# Side-chain swaps in a minibinder for the ferric uptake regulation protein

The target is the ferric uptake regulation protein from Pseudomonadota: MSVALNKSKQLLFIKARTFCEEKGARFTPLRARIYEILLQEDSSIGAYDLLDKLKLIEDSAKPPTVYRALDFFLELGLVHKVESTNTFKACHHFGCSHPVQFLICDACGDVQEISSEGVEETLELQARQNNFQIISQTIEAHGICQKCQVNNRDS

The starting binder has 90 residues: GIREIYREMLEVLEEAKGQEGYLRMKEDVEYLYRDVKKALERGSTDLKELKDLLEDLEDLIDMFEGSERLREVYEELKRFYEEEKRRAAQ

Computed backbone of the complex, before any changes:
């Protein structure tokens, strides 16, 4: 481990370990190290960038090492994939059933996870009206975050 | 038998403690050692446990690349797992 987690991220790490143990899932030392890297990211991170960071601690790490860990986290809901940027972000609300909704800043790359029950309910209603069974859903919106809006010139 | 595969795994993991790179992988080797020791005590042929051990070995092999014996034990366990999987499908 190359960077220490702050207290809230340390608590999330401990909760993730406990969650895995309760599910009978193996939270191995390798998976723990990769999960710590994901928690250290304030935004999302791509698989190759994650590998590069892992190599700082485990220089013989290879792409399959990272992809197997990401698959493990995705299956348990510990991590979400941001499809439009092909990046991954640690879930702060794992253990709860919720739709995945992201606001993505095209200026700085910041990814904010949000929850809007109204959007989920509307889509589910439309699906039922069309005899469509939703298995999974993600909603990604691209725009400009507040910080980047302040930095922009007046239009 | 499976018990002999597990004993061989423990021997290989113990030998890893004397190899270059062990200190970087110490936690991973110790974690797997404990799981294999428990599997040996039970004589486990449970497909989920076997698959979990195979996955742990794959991760270790990828990161601890220089160990031919570790790879040999992986292949032996994998052959046993595939046979057990076929037997369970009957």
């Amino acid at each position: 481990m190359s960077v220490a987690l702050n207290k809230s991220k340390q608590l999330l790490f401990i909760k993730a370990r406990t969650f895995c143990e309760e599910k009978g899932a193996r939270f191995t030392p390798l998976r723990a190290r990769i999960y710590e890297i994901l928690l250290q990211e304030d935004s999302s991170i791509g698989a190759y960038d994650l590998l590069d960071k892992l190599k700082l601690i485990e220089d013989s790490a290879k792409p399959p090492t990272v992809y197997r860990a990401l698959d493990f986290f995705l299956e348990l809901g510990l991590v979400h994939k941001v499809e439009s940027t092909n990046t991954f972000k640690a879930c702060h609300h794992f253990g709860c059933s919720h739709p995945v909704q992201f606001l993505i800043c095209d200026a700085c790359g910041d990814v904010q996870e949000i929850s809007s029950e109204g959007v989920e309910e509307t889509l589910e209603l439309q699906a039922r009206q069309n005899n469509f069974q939703i298995i999974s859903q993600t909603i990604e919106a691209h725009g400009i975050c507040q910080k980047c809006q302040v930095n922009n010139r007046d239009s | 038998g499976i018990r002999e595969i597990y004993r061989e795994m423990l021997e290989v993991l113990e030998e890893a403690k004397g190899q270059e790179g062990y200190l970087r992988m110490k936690e991973d080797v110790e974690y797997l050692y404990r799981d294999v020791k428990k599997a040996l005590e039970r004589g486990s042929t449970d497909l989920k446990e076997l698959k979990d051990l195979l996955e742990d070995l794959e991760d270790l092999i990828d990161m601890f690349e220089g160990s031919e014996r570790l790879r040999e034990v992986y292949e032996e366990l994998k052959r046993f797992y595939e046979e057990e999987k076929r037997r369970a499908a009957q």

The site spans two stretches of the target, Gly24 to Arg33 and Ile57 to Arg68. Pro29 and Leu30 offer nonpolar surface, while Arg26, Arg31, Arg33, Lys62 and Arg68 supply positive charge. The binder faces them with its second and third helices.

All structures and outcomes here are computed predictions, not laboratory measurements. Each design is made from, and compared with, the best design so far.

## Design 1: Y31L

Y31L is predicted to diminish binding. Tyr31, on binder helix 2, rests against the target's Thr28 and Pro29, and with leucine there the binder cannot be placed reliably. The broad ring may supply packing that the starting binder depends on.

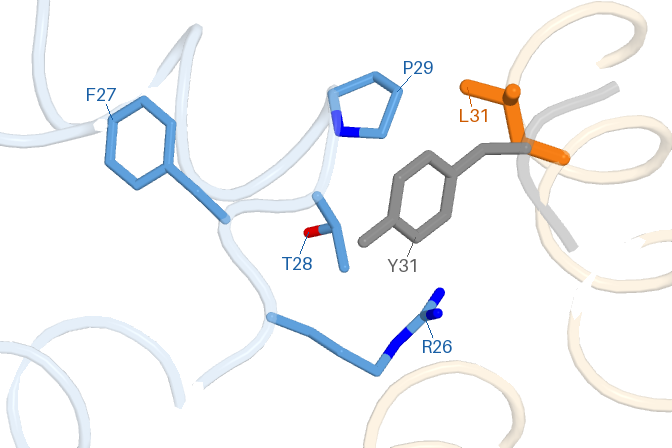
Y31L near target Arg26, Thr28 and Pro29, with the old side chain gray, the new one orange and target residues blue. The close-ups each come from a single predicted structure, whose polar contacts are dashed; some don't hold up in repeat predictions, and the text doesn't count them.

## Design 2: E27D, D52S, E58Q

Together, E27D, D52S and E58Q leave predicted affinity about the same. The shorter Asp27 still touches target Pro29 but loses the salt bridge to Arg33. On helix 3, Ser52 hydrogen-bonds to target Arg26 in place of packing against it, and Gln58 settles against target Arg68. Gains and losses may cancel, and the starting design is kept.

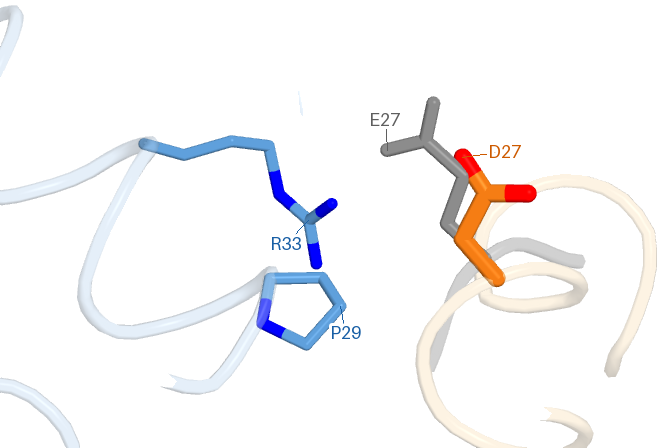
E27D beside target Pro29 and Arg33.

## Design 3: E27P, D28S, Y31R

With E27P, D28S and Y31R, predicted affinity is far lower. All three original residues touch target Pro29, and both acids pair with target Arg33. No dependable complex emerges. Proline may distort helix 2 and arginine may repel this basic site, but their effects cannot be separated.

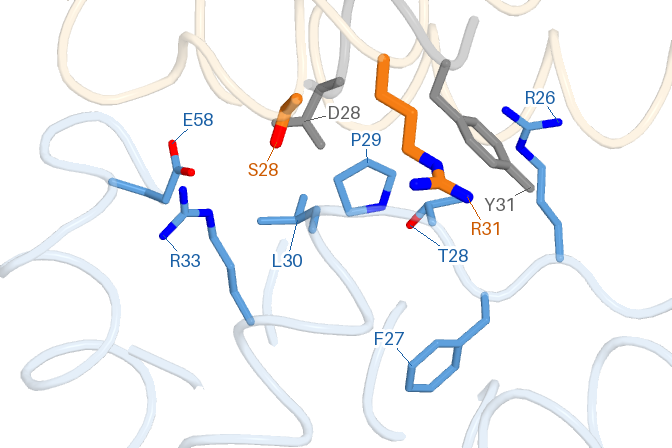
Y31R and D28S among target Arg26, Pro29, Leu30 and Arg33.

## Design 4: Y31Q

The swap Y31Q is predicted to be harmful. Flexible, polar glutamine replaces the ring lying on target Thr28 and Pro29, and the binder's placement becomes uncertain. This again suggests that the starting sequence, still the best design so far, relies on that packing.

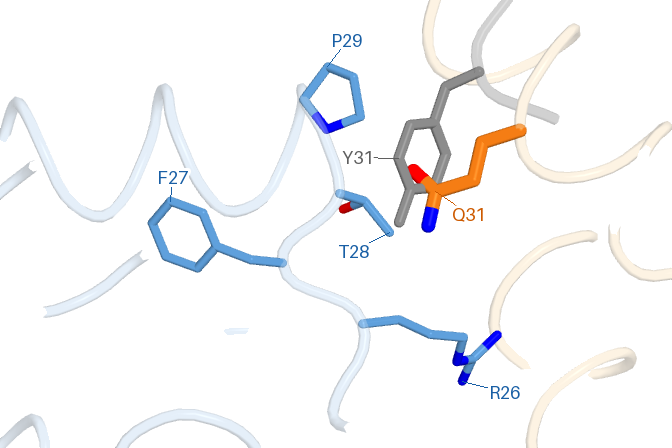
Y31Q near target Arg26, Thr28 and Pro29.

## Design 5: R24S, Y31L, S67F

Combining R24S, Y31L and S67F is predicted to boost binding, and all three are carried forward. On helix 2, Ser24 hydrogen-bonds to target Glu58, replacing arginine's salt bridge to target Asp59. Leu31 only grazes the target, and loop position 67 makes no lasting contact before or after. Binder Asp28 gains packing against target Leu30.

Since Y31L alone is predicted to be harmful, one or both of its companions apparently compensate. A swap's effect can depend on the sequence around it.

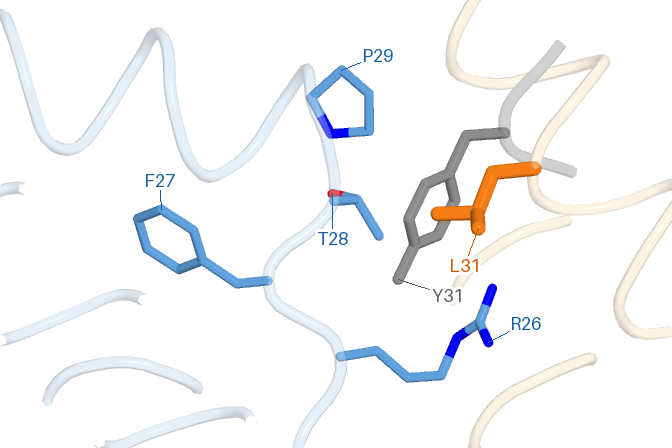
Y31L beside target Arg26, Phe27, Thr28 and Pro29.

## Design 6: S24H, L31W, D59Y

S24H, L31W and D59Y are predicted to diminish binding greatly. Binder Asp59, on helix 3, touches target Leu30 and pairs with Arg68, a salt bridge tyrosine cannot make. The variant has no convincing bound arrangement, perhaps because of that lost charge or the added bulk at all three positions.

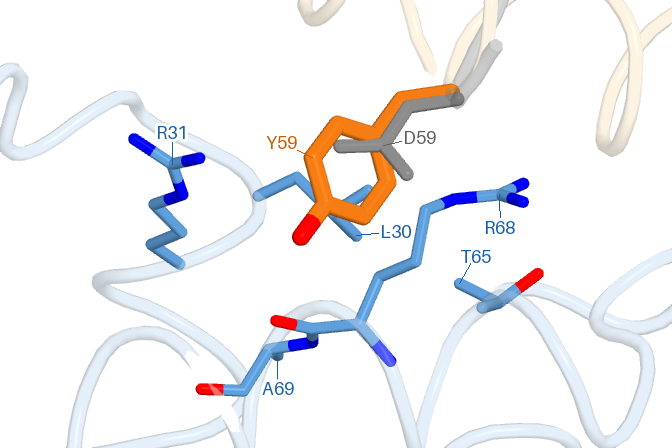
D59Y among target Leu30, Arg31, Thr65 and Arg68.

## Design 7: D28N, D52P, D59T

Predicted affinity is much lower with D28N, D52P and D59T. The swaps remove acids that meet target Arg33, Arg26 and Arg68, respectively, and put a proline within helix 3. Either lost charge pairing or a disturbed helix could explain why the binder no longer docks reliably.

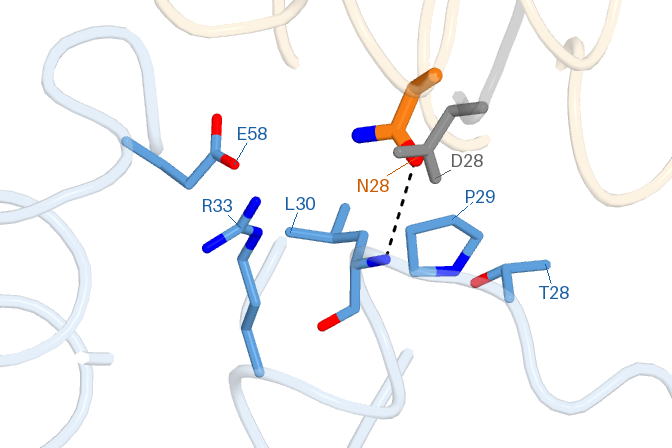
D28N near target Pro29, Leu30 and Arg33.

## Design 8: L53Y

L53Y is predicted to boost binding greatly, making this the best design so far. Neither leucine nor tyrosine at this helix 3 position touches the target consistently, although binder Leu31 now packs against target Arg26. The contacts do not explain so large a gain. An indirect effect on how the binder's helices sit together is one possibility.

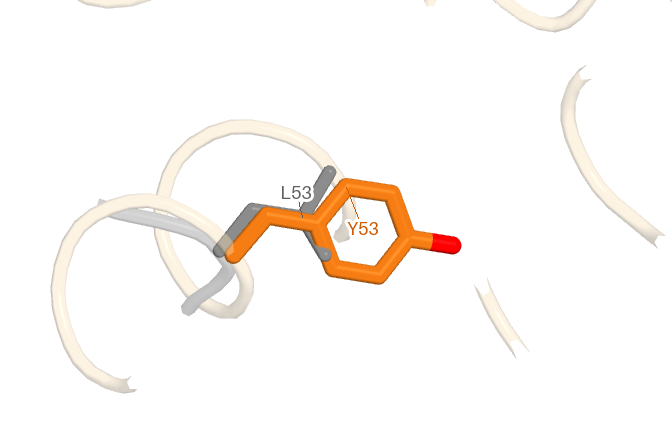
L53Y, with no target residue close enough to be drawn.

## Design 9: M25Y

M25Y lowers predicted affinity and is set aside. Met25, on helix 2, lies against target Leu30, whereas tyrosine hydrogen-bonds to target Glu58 and Ser60. Binder Ser24 meanwhile loses its own bond to that glutamate. The new polar contacts seem a poor trade for those they displace.

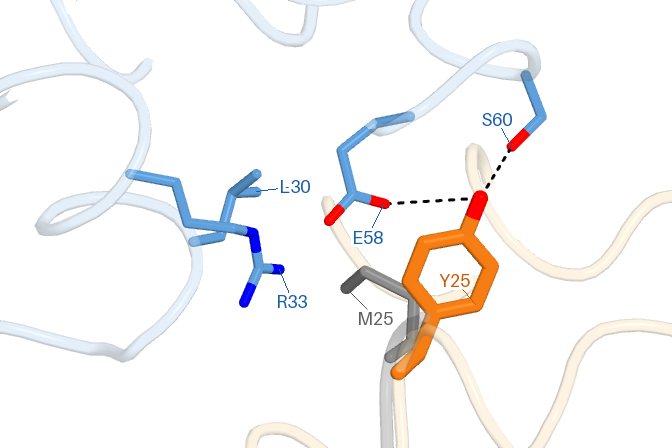
M25Y among target Leu30, Arg33, Glu58 and Ser60.

## Design 10: L23E, D28E, T45R

The set L23E, D28E and T45R is predicted to be very harmful. Glu28 keeps the hydrogen bond to the backbone of target Leu30 but loses aspartate's packing and its salt bridge to target Arg33. The longer acid may fit poorly, though binder positions 23 and 45, neither in regular contact with the target, could contribute indirectly.

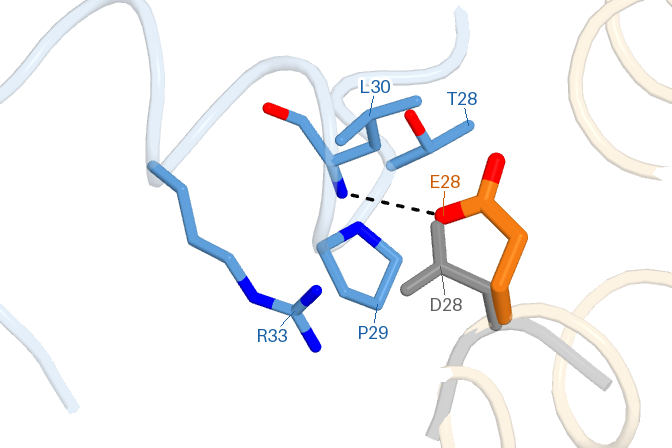
D28E beside target Pro29, Leu30 and Arg33.

## Design 11: E55L, D62Q, M63V

E55L, D62Q and M63V, all on helix 3, sharply lower predicted affinity. Leu55 cannot keep the salt bridge to target Arg31. Gln62 touches target Pro64 but gives up aspartate's links to Lys62, Thr65 and Arg68. Val63 only brushes target Ser60, where methionine spans Leu30, Glu58, Ser60 and Ala61. Any of these losses could matter.

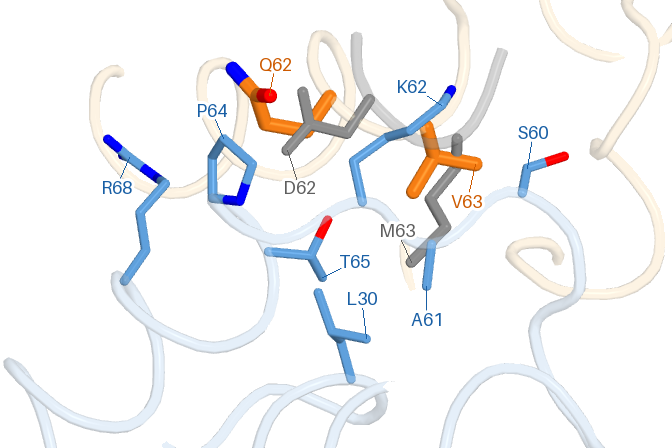
D62Q and M63V near target Leu30, Ser60, Pro64, Thr65 and Arg68.

## Design 12: D28H

D28H alone is predicted to diminish binding severely. Binder Asp28 nestles against target Pro29 and Leu30, hydrogen-bonds to the Leu30 backbone and pairs with Arg33. Histidine, larger and mostly uncharged, yields no trustworthy complex, suggesting that this spot suits a small acid.

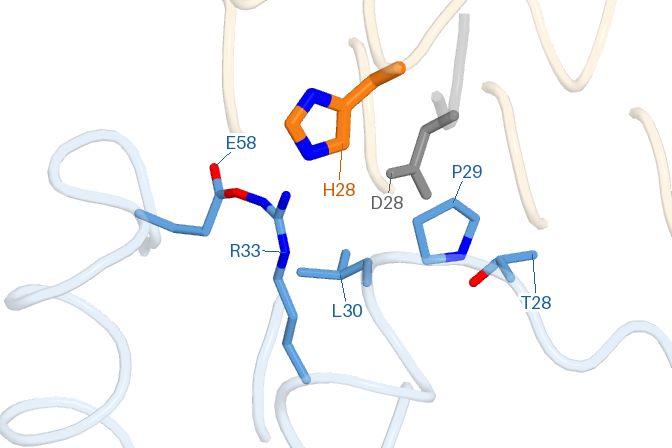
D28H among target Pro29, Leu30 and Arg33.

## Design 13: L31Q

L31Q is predicted to be harmless but offers no gain, so leucine stays. Glutamine leans on target Pro29 instead of Arg26. In this background, the two modest contacts appear interchangeable.

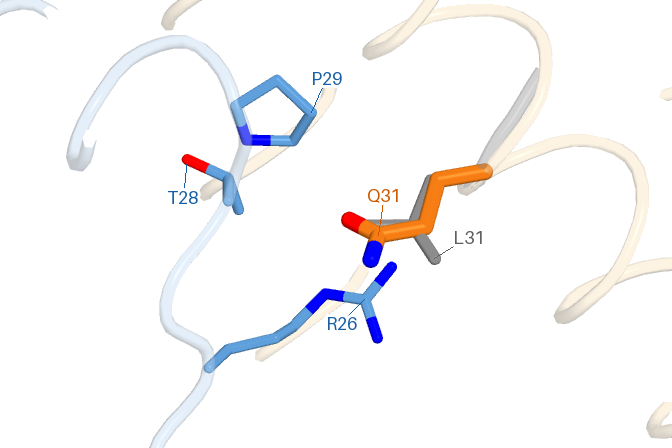
L31Q near target Arg26, Thr28 and Pro29.

## Design 14: S24Q

Predicted affinity is essentially unchanged by S24Q. Serine's hydrogen bond to target Glu58 gives way to packing against the same residue, so that bond appears dispensable. Ser24 is retained.

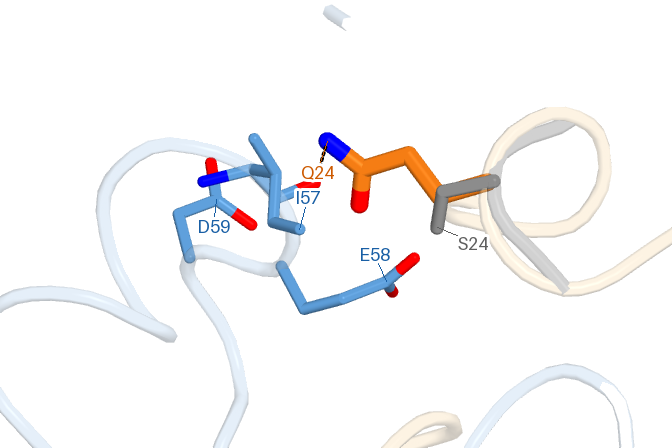
S24Q beside target Ile57, Glu58 and Asp59.

## Design 15: D28Y

With D28Y, predicted affinity is far lower. Tyrosine still touches target Pro29 but loses the bonds to Leu30 and Arg33. The binder shifts, its Glu20 pairing with target Arg17 while its Glu27 and Leu31 lose their packing. The ring probably cannot fit where aspartate sits.

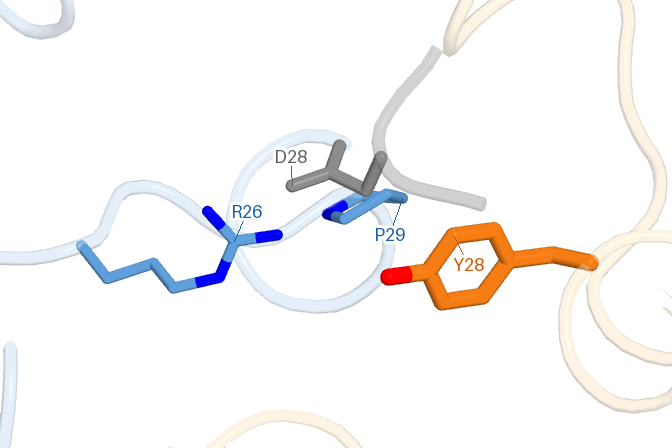
D28Y near target Arg26 and Pro29, with the old binder laid onto the new pose.

## Design 16: L23E, D46E, M63K

L23E, D46E and M63K together are predicted to be very harmful. Of these positions, only 63 consistently meets the target. Lysine forms a salt bridge with target Glu58 but forfeits methionine's broad packing. That trade may be costly, although L23E and D46E could share responsibility.

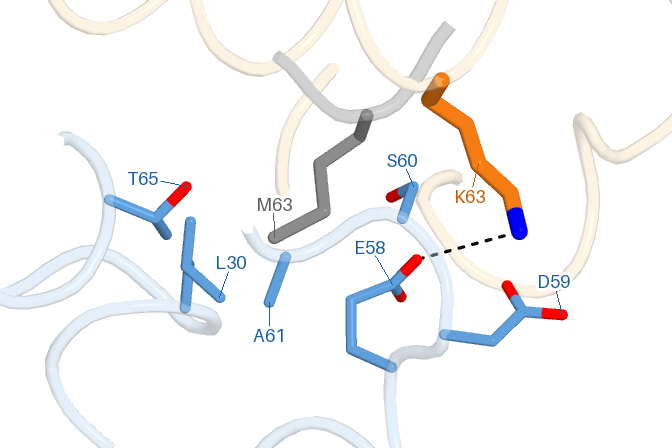
M63K among target Leu30, Glu58, Ser60 and Ala61.

## Design 17: E27Y, D62W, E65Y

E27Y, D62W and E65Y are predicted to diminish binding greatly. Beforehand, binder Glu27 touches target Pro29, binder Asp62 engages target Lys62, Thr65 and Arg68, and the binder's loop residue Glu65 pairs with that same lysine. With aromatic rings replacing these acids, the binder finds no clear placement, plausibly through both crowding and lost charge.

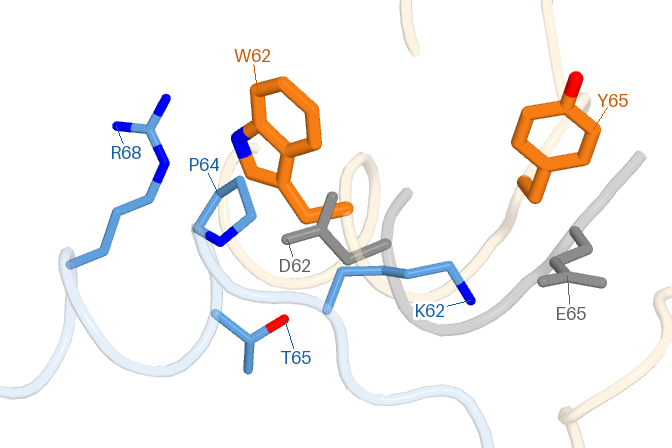
D62W and E65Y near target Lys62, Pro64, Thr65 and Arg68.

## What the target wants from a binder

Design 8 is the best overall, with far higher predicted affinity than the start. It carries R24S, Y31L, L53Y and S67F: GIREIYREMLEVLEEAKGQEGYLSMKEDVELLYRDVKKALERGSTDLKELKDYLEDLEDLIDMFEGFERLREVYEELKRFYEEEKRRAAQ

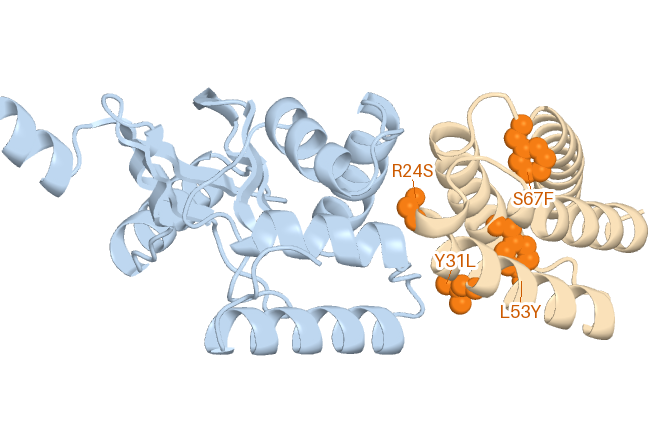
The final complex, with the target pale blue, the binder pale orange and side chains that differ from the start as orange spheres.

The predictions most clearly favor aspartate at binder position 28, where a short acid reaches both the backbone of target Leu30 and the side chain of Arg33. They also favor methionine over tyrosine at binder position 25, against target Leu30. Binder Met63 offers similar flexible, nonpolar packing, though it is changed only in combined swaps.

Around this center, the favored binder is acidic. Its Asp35 and Asp56 pair with target Arg26, its Glu55 with Arg31, its Asp59 and Asp62 with Arg68, and its Glu65 with Lys62. None of these acids is tested alone.

Binder Tyr53 is strongly favored despite lacking a steady target contact, and positions 24 and 31 each tolerate glutamine in the final background. The predictions disfavor rings at position 28, along with combinations that strip away interface acids, replace Met63 or put proline into the binding helices.